Designing a minibinder against an Aquirufa phosphohistidine phosphatase

The starting design was a 67-residue minibinder that laid two helices against a mostly helical face of its target, a phosphohistidine phosphatase from Aquirufa (possibly just one domain of it).

Target sequence: MIDLILIRHAHSGPYDQPDKERQLSLQGMEEMILLAQKLKSVHLPSGLWLCSDAKRTVETATALRSELGILGPINIDSCWYQASGPDYVNLIEKQTRPVIYLVAHNPSISYVASYYSGTLIQMETGGCCYLRFQYADSPSELSKGAGDLVFNFNPQVV

Starting binder: GLQERADALLAKQEKLLAEYRAWVKAHDESGDTSSDAQKDYDDATDAHFQGMFPLARERRAVLAEMQ

A model of the two together, with the target as the first chain:
């Protein structure tokens, strides 16, 4: 069984700085409160945390983990920053851990969610899509449309 | 009243955000890439969210009470 938890970074700005340097906004903080409440309610498993090297993805991962009491390293890698949706799929399928959290970017994170669920998913900032692959024993066995959508959470709901 | 409380909480959030952003800028400009500098960044970032989350939750509650 493989658990794949896809998180689009929270709202960030301002845009008058280099793109990698954009940090979470106050709206992004609100999104993280809502997402953390959702994740607490479902008791998600411990796992491997992956994120891009943009400040907004690192801050998103840090904020969530701070609220959830999650310790240990975050695997930060620039390979998630400007990679395509198919590249994200390839990188996920090279992992060896049964529980994977990925904090990353549109459009590629939405592509991955859609690819594995077999339905169109457009993730919003601070959103989280949880996919479960009951019959896969490793990420290398994941395939298009094989993921069961456990939930798709959108914190933009007021 | 509730509006004044919501405004005061927002002002505190804006102040904390500005202080954190200024700290990160100065830390980045120091050029220090040591493991100690990375730990300082991680600790500052965690402390920022620990301080910010209670303010944001309280403001949400105040705004909800106003509806």
């Amino acid at each position: 069984m493989i658990d794949l938890i896809l998180i689009r970074h929270a709202h960030s700005g301002p845009y008058d700085q280099p793109d990698k340097e954009r940090q979470l906004s106050l709206q992004g903080m609100e999104e993280m409160i809502l997402l953390a409440q959702k994740l607490k309610s479902v008791h998600l498993p411990s796992g491997l945390w992956l994120c891009s090297d943009a400040k907004r993805t690192v801050e998103t991962a840090t904020a969530l983990r701070s609220e959830l009491g999650i310790l240990g390293p975050i695997n930060i890698d620039s390979c998630w920053y400007q990679a395509s949706g198919p590249d994200y799929v390839n990188l996920i399928e090279k992992q060896t851990r049964p529980v994977i959290y990925l904090v990353a970017h549109n459009p590629s994170i939405s592509y991955v969610a859609s690819y594995y669920s077999g339905t169109l998913i457009q993730m919003e900032t601070g959103g989280c899509c949880y996919l479960r692959f009951q019959y896969a024993d490793s990420p290398s066995e994941l395939s298009k449309g094989a993921g069961d959508l456990v939930f798709n959470f959108n914190p933009q709901v007021v | 009243g509730l509006q004044e409380r919501a405004d005061a909480l927002l002002a505190k959030q804006e102040k904390l955000l500005a202080e954190y952003r200024a700290w990160v800028k100065a830390h980045d400009e120091s050029g220090d890439t040591s493991s100690d500098a990375q730990k300082d960044y991680d600790d500052a970032t965690d402390a920022h969210f620990q301080g910010m989350f209670p303010l944001a939750r309280e403001r949400r509650a105040v705004l909800a009470e106003m509806q």

The binder's first helix ran past the target's Leu26, Lys55 and Glu59, while its second covered a nonpolar patch around the target's Met29, Ile33 and Ala63. All structures and binding effects described here were computed, not measured. Each candidate carried mutations in the parent sequence, meaning the best binder up to that point, and was compared with it.

1. Tyr20Leu + Arg57Tyr. Tyr20, in the first helix, had hydrogen-bonded to the target's Glu59. Arg57, in the second, had formed a salt bridge with the target's Glu67 while lying near the like-charged Lys40. Introducing the pair decreased predicted affinity. Tyr57 rested against the target's Ile33 and Gln37 and hydrogen-bonded to Glu67, but Leu20 only grazed Glu59. Losing the hydroxyl at position 20 may have outweighed the new packing.

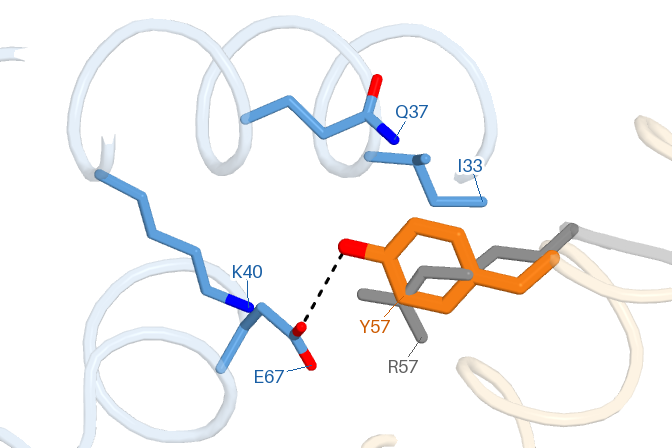
Arg57Tyr beside the target's Ile33, Gln37, Lys40 and Glu67, with the old side chain gray, the new one orange and target residues blue. The close-ups each come from a single predicted structure, whose polar contacts are dashed; the text follows the consensus of the predictions, so the two can differ.

2. Tyr41Asp + Thr45His. In the second helix, Tyr41 had brushed the target's Lys55 and Glu59, and Thr45 had rested on its Thr62. The variant was expected to bind far less tightly than the parent. His45 still met Thr62, while Asp41 made no lasting contact. An acid near Glu59 or a poorly fitting histidine could have been responsible, but the contacts did not explain so large a drop.

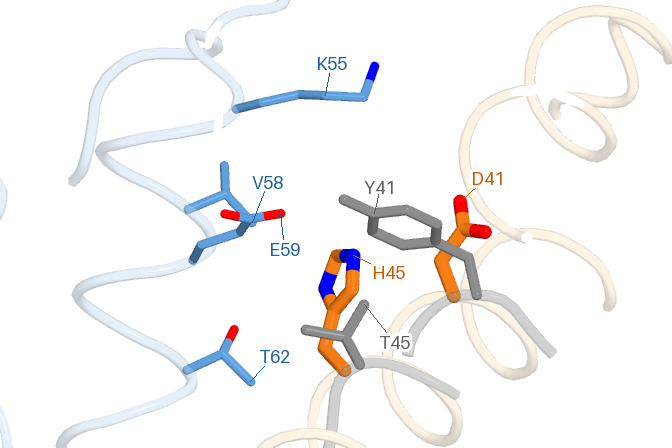
Thr45His and Tyr41Asp with the target's Lys55, Val58, Glu59 and Thr62.

3. Asp28Tyr + Phe49Arg. Asp28, in the first helix, had paired with the target's Lys55, close to the acidic Glu21. Phe49, in the second, had nestled among the target's Leu24, Met29, Glu59, Thr62 and Ala63. For this variant, predicted binding was much weaker. The complex could not be modelled reliably, so the new contacts were unknown. Putting a charge into a largely nonpolar pocket was a plausible cause, as was losing the salt bridge.

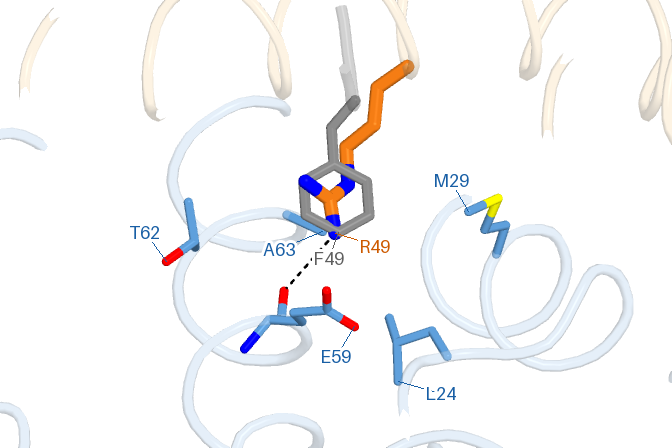
Phe49Arg with the target's Leu24, Met29, Glu59, Thr62 and Ala63.

4. Glu14Arg + Val24Ala. In the first helix, Glu14 had skimmed the target's Leu26, and Val24 had leaned on its Lys55. These mutations sharply decreased predicted affinity. Arg14 remained peripheral, and Ala24 left Lys55, keeping only a faint contact with the target's Gln23. Alanine was probably too short to cover the lysine's hydrocarbon stem, though the charge reversal at 14 may also have mattered.

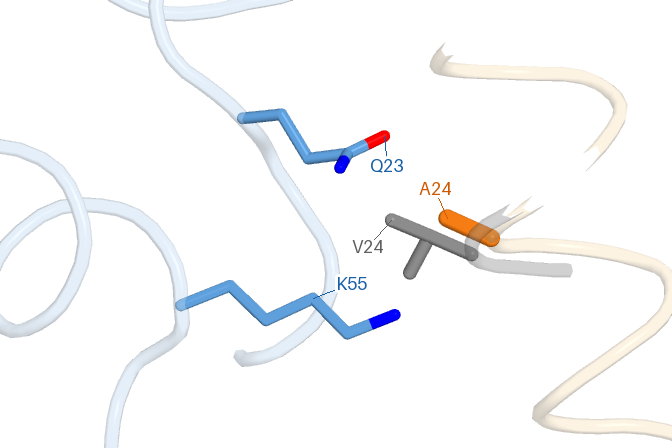
Val24Ala with the target's Gln23 and Lys55.

5. Gln50Arg + Phe53Tyr. In the second helix, Gln50 had hydrogen-bonded to the target's Ser66, and Phe53 had sat among its Met29, Met32, Ile33, Ala63 and Glu67. The variant was predicted to bind much less tightly. Arg50 hardly reached Ser66. Tyr53 hydrogen-bonded to the backbone of Ala63 but lost both methionines, suggesting that accommodating the hydroxyl cost nonpolar packing.

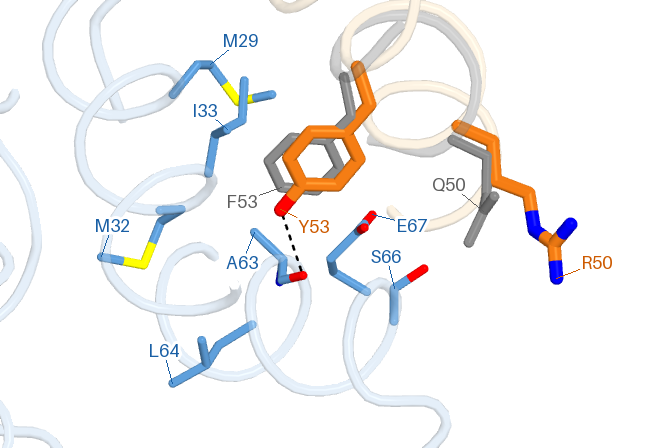
Phe53Tyr and Gln50Arg with the target's Met29, Met32, Ile33, Ala63, Ser66 and Glu67.

6. Asp46Ile + Arg57Trp. In the second helix, Asp46 had hydrogen-bonded to the target's Ser66, and Arg57 had lain between its Glu67 and Lys40. Here the expected binding was stronger, and the candidate became the parent. Trp57 covered the target's Ile33 and Gln37, the binder's Ala56 also met Ile33, and Ile46 lightly touched Thr62 and Ser66. Burying more surface and removing a charge near Lys40 apparently outweighed losing the salt bridge and the hydrogen bonds from Asp46 and Gln50.

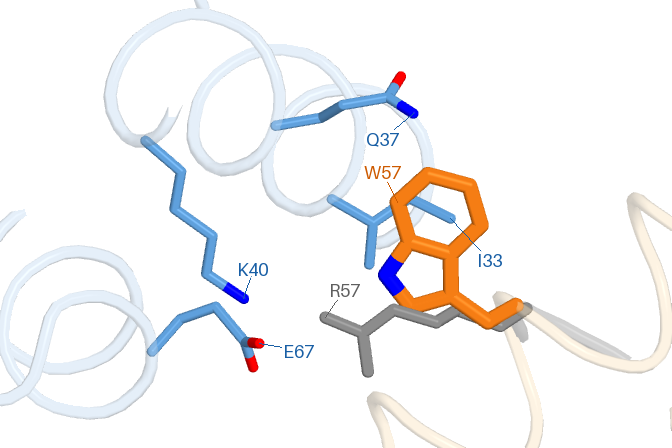
Arg57Trp with the target's Ile33, Gln37, Lys40 and Glu67.

7. Gln13Met + Gln50Lys. Gln13, in the first helix, had lain against the target's Leu26, while Gln50 by now only grazed its Ser66. Introducing the pair increased predicted affinity, and both were carried forward. Met13 kept the Leu26 contact, and Lys50 stayed marginal. The binder's Glu14 and Ile46 settled against Leu26 and Ser66, respectively, and its Arg59 formed a salt bridge with the target's Glu30. Methionine likely suited leucine better than an amide did, though neither mutation was tested alone.

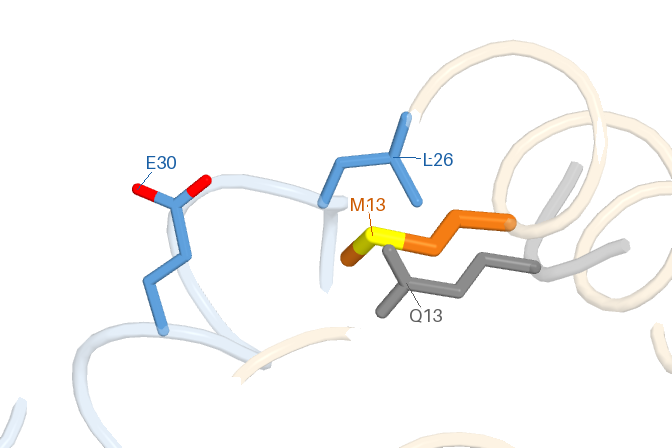
Gln13Met with the target's Leu26 and Glu30.

8. Thr45Met + His48Phe. In the second helix, Thr45 had contacted the target's Thr62, and His48 had just reached its Met29. The variant was expected to bind more tightly, so it became the parent. Met45 stretched across the target's Val58, Glu59 and Thr62, and Phe48 pressed against Met29. Both side chains seemed to extend the nonpolar footprint, which would explain a gain despite a few contacts lost elsewhere.

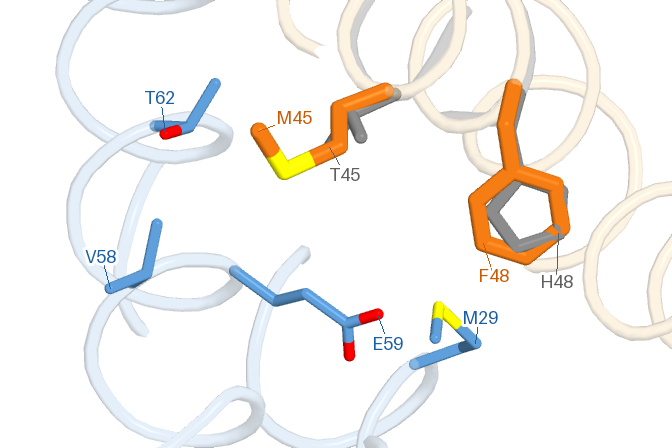
Thr45Met and His48Phe with the target's Met29, Val58, Glu59 and Thr62.

9. Met13Ile + Ala56Phe. Met13 had rested on the target's Leu26, and Ala56, in the second helix, on its Ile33. For this variant, predicted binding was far weaker. Ile13 scarcely reached Leu26. Phe56 touched the target's Leu26, Met29, Glu30 and Ile33, but the binder's Met52 lost Leu26, its Arg21 lost a hydrogen bond, and Arg60 replaced Arg59 as the partner of Glu30. The ring may have crowded a seam that was already closed.

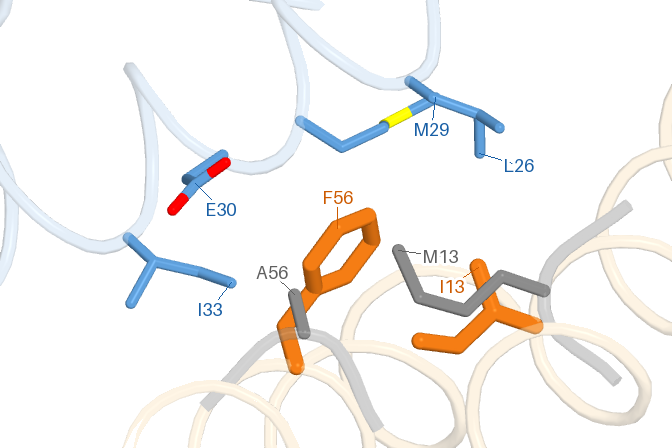
Ala56Phe and Met13Ile with the target's Leu26, Met29, Glu30 and Ile33.

10. Tyr20His + Phe49Leu. Tyr20 had both leaned on and hydrogen-bonded to the target's Glu59, and Phe49 had contacted its Leu24, Met29, Glu59 and Ala63. These mutations greatly decreased predicted affinity. His20 made only glancing contacts, while Leu49 met Met29, Thr62 and Ala63 but lost Leu24 and Glu59. Both replacements probably lacked the reach of the originals.

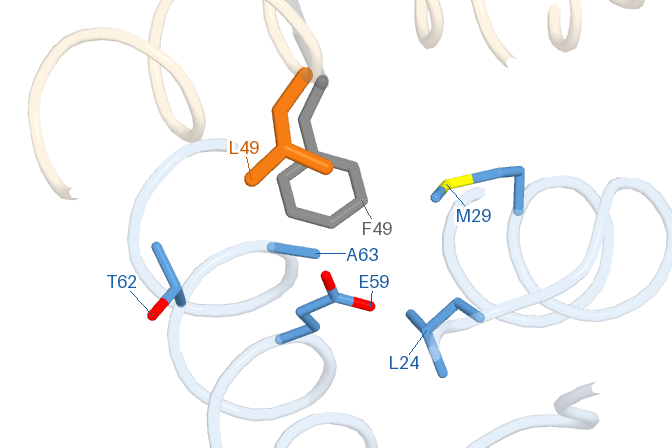
Phe49Leu with the target's Leu24, Met29, Glu59, Thr62 and Ala63.

11. Met13Val + Phe53Trp. Met13 had covered the target's Leu26, and Phe53 had sat against its Met32, Ile33, Ala63 and Glu67. The variant was expected to bind far less tightly. Val13 fell short of Leu26. Trp53 added the target's Ala36 and hydrogen bonds to Ser66 and the Ala63 backbone, yet the binder's Arg21, Phe49 and Met52 all lost contacts. The larger ring may have shifted the binder, trading established contacts for local ones.

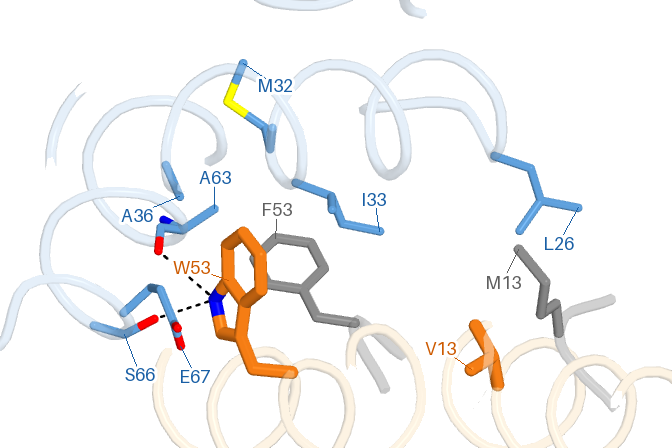
Phe53Trp and Met13Val with the target's Leu26, Met32, Ile33, Ala36, Ala63, Ser66 and Glu67.

12. Arg21Ala + Phe53His. Arg21, in the first helix, had hydrogen-bonded to the backbone of the target's Gly13 and Leu24, and Phe53 had occupied the pocket beside Met32. Expected binding was much weaker for this pair. Ala21 could not make those bonds, and His53 kept the target's Ile33 and Glu67 but lost Met32 and Ala63. Either the missing anchor or the more polar ring could have caused the drop.

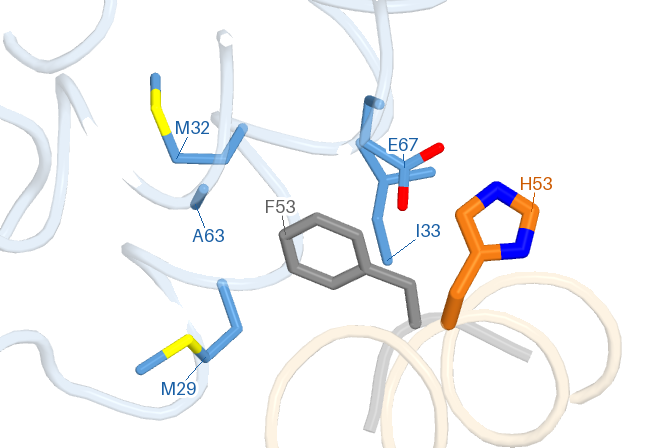
Phe53His with the target's Met29, Met32, Ile33, Ala63 and Glu67.

13. Val24Glu + Phe48Met. Val24 had leaned on the target's Lys55, and Phe48 on its Met29. Introducing these mutations sharply decreased predicted affinity. Met48 kept its partner. Glu24 gained a salt bridge to Lys55 and a hydrogen bond to the target's Gln23, but sat close to the acidic Glu59. That glutamate lost the binder's Tyr20 and paired instead with Arg21, which let go of the target's Gly13. The added charge seemed to disrupt a useful polar network.

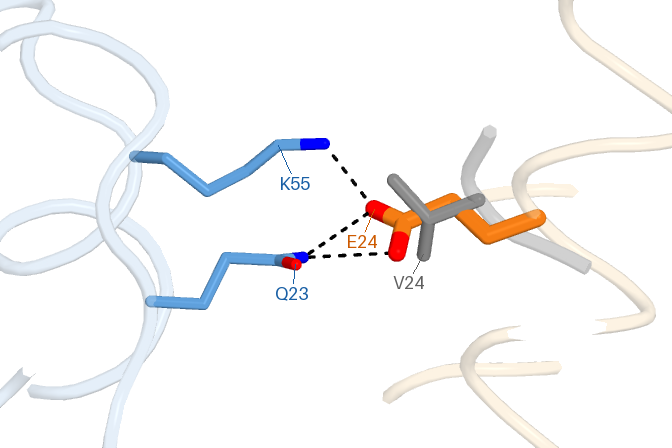
Val24Glu with the target's Gln23 and Lys55.

14. Ile46Val + Phe48Leu. Ile46 had rested against the target's Ser66, and Phe48 against its Met29. The variant was predicted to bind less tightly. Both smaller residues kept their partners, although the binder's Phe53 lost the target's Ala63. The contacts explained little here, but leucine may have covered Met29 less fully than a flat ring.

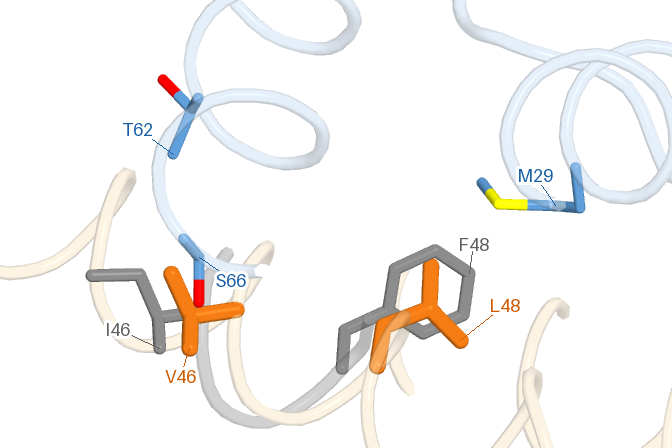
Ile46Val and Phe48Leu with the target's Met29, Thr62 and Ser66.

15. Ala56His + Trp57Met. Ala56 had touched the target's Ile33, and Trp57 had spanned Ile33 and Gln37. For this variant, expected binding was weaker. His56 reached the target's Met29, Glu30 and Ile33, while Met57 lost Gln37. As with Phe56, the binder's Arg60 took over Glu30 from Arg59, and this time it also left the target's Leu34. Crowding at 56 and reduced coverage at 57 were both plausible costs.

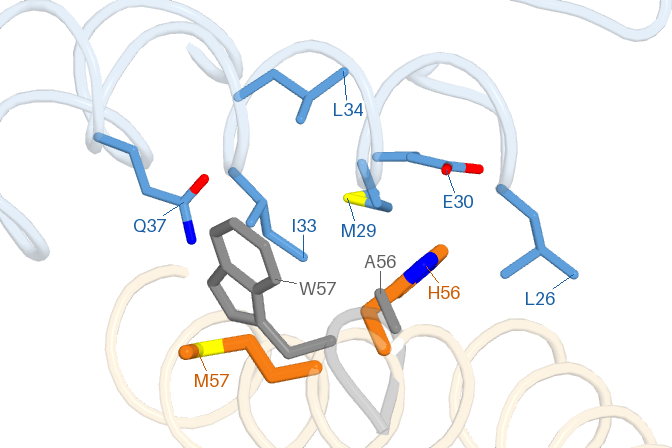
Ala56His and Trp57Met with the target's Met29, Glu30, Ile33, Leu34 and Gln37.

16. Ile46Val + Phe53Leu. Ile46 had contacted the target's Ser66, and Phe53 its Met32, Ile33, Ala63 and Glu67. Introducing the pair left predicted affinity about unchanged, and the parent was kept. Val46 only skimmed the target's Thr62, while Leu53 exchanged Met32 for Met29 and kept the rest. The pocket apparently accepted a purely nonpolar side chain without needing a ring. This tolerance of Val46 also hinted that Phe48Leu had been the costlier mutation in candidate 14.

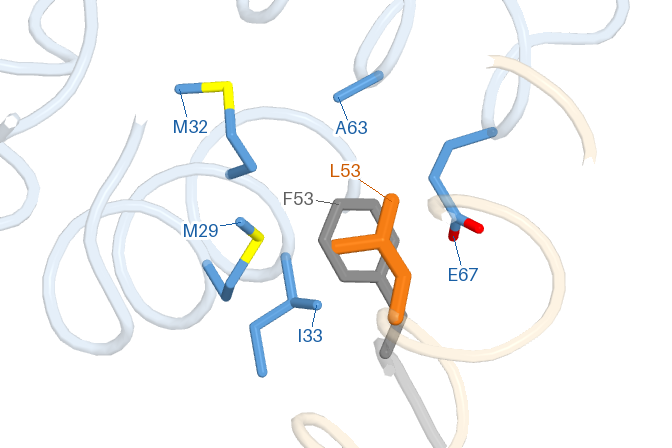
Phe53Leu with the target's Met29, Met32, Ile33, Ala63 and Glu67.

17. Ile46Ser + Trp57Leu. Ile46 had lain against the target's Ser66, and Trp57 across its Ile33 and Gln37. The variant was expected to bind less tightly. Ser46 made only faint contacts, and Leu57, like Met57, held Ile33 but missed Gln37. Both mutations probably reduced the surface buried.

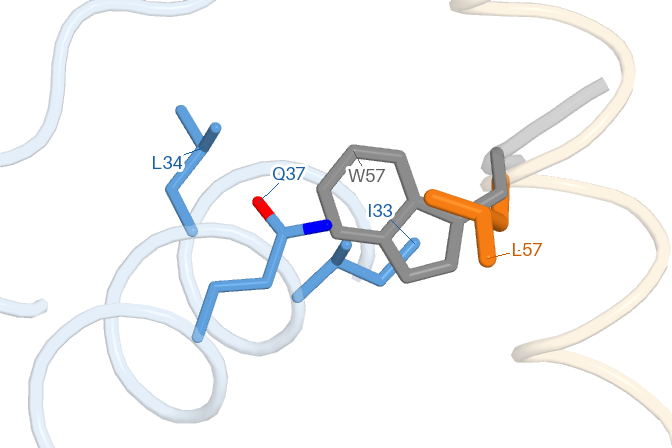
Trp57Leu with the target's Ile33, Leu34 and Gln37.

The best design overall was candidate 8, carrying Gln13Met + Thr45Met + Asp46Ile + His48Phe + Gln50Lys + Arg57Trp. Its interface was modelled with confidence, and it was predicted to bind far more tightly than the start.

Final binder: GLQERADALLAKMEKLLAEYRAWVKAHDESGDTSSDAQKDYDDAMIAFFKGMFPLAWERRAVLAEMQ

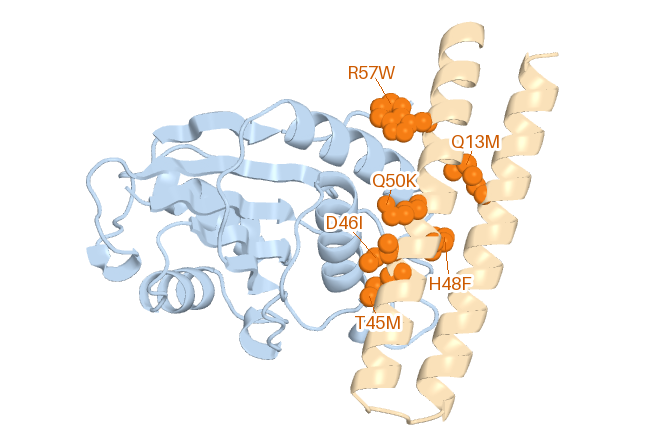
The whole final complex, with the target pale blue, the binder pale orange and the side chains that differ from the start as orange spheres.

Because mutations came in pairs, preferences at single positions remained inferences. The predictions favored a broad nonpolar face on the binder's second helix. At its center were Phe49, reaching the target's Leu24 and Met29, and Phe or Leu at 53, against Ile33 and Ala63. Around these, they favored Met45 across the target's Val58 and Thr62, Ile or Val at 46, Phe48 and Met52 on Met29, a small Ala56, and a broad Trp57 over Ile33 and Gln37. The binder's Arg59 added a salt bridge to the target's Glu30.

On the first helix, the predictions favored Met13 and Leu17 against the target's Leu26, with Val24 and Asp28 beside its Lys55. They also favored keeping two polar anchors, Tyr20 to the target's Glu59 and Arg21 to the backbone of its Gly13 and Leu24.

The modelled results argued against shorter, branched residues at binder position 13, alanine or an acid at 24, a smaller or charged residue at 49, rings with polar groups at 53, and bulk at 56. New hydrogen bonds and salt bridges did not ensure better predicted binding, particularly when established contacts were lost along the way.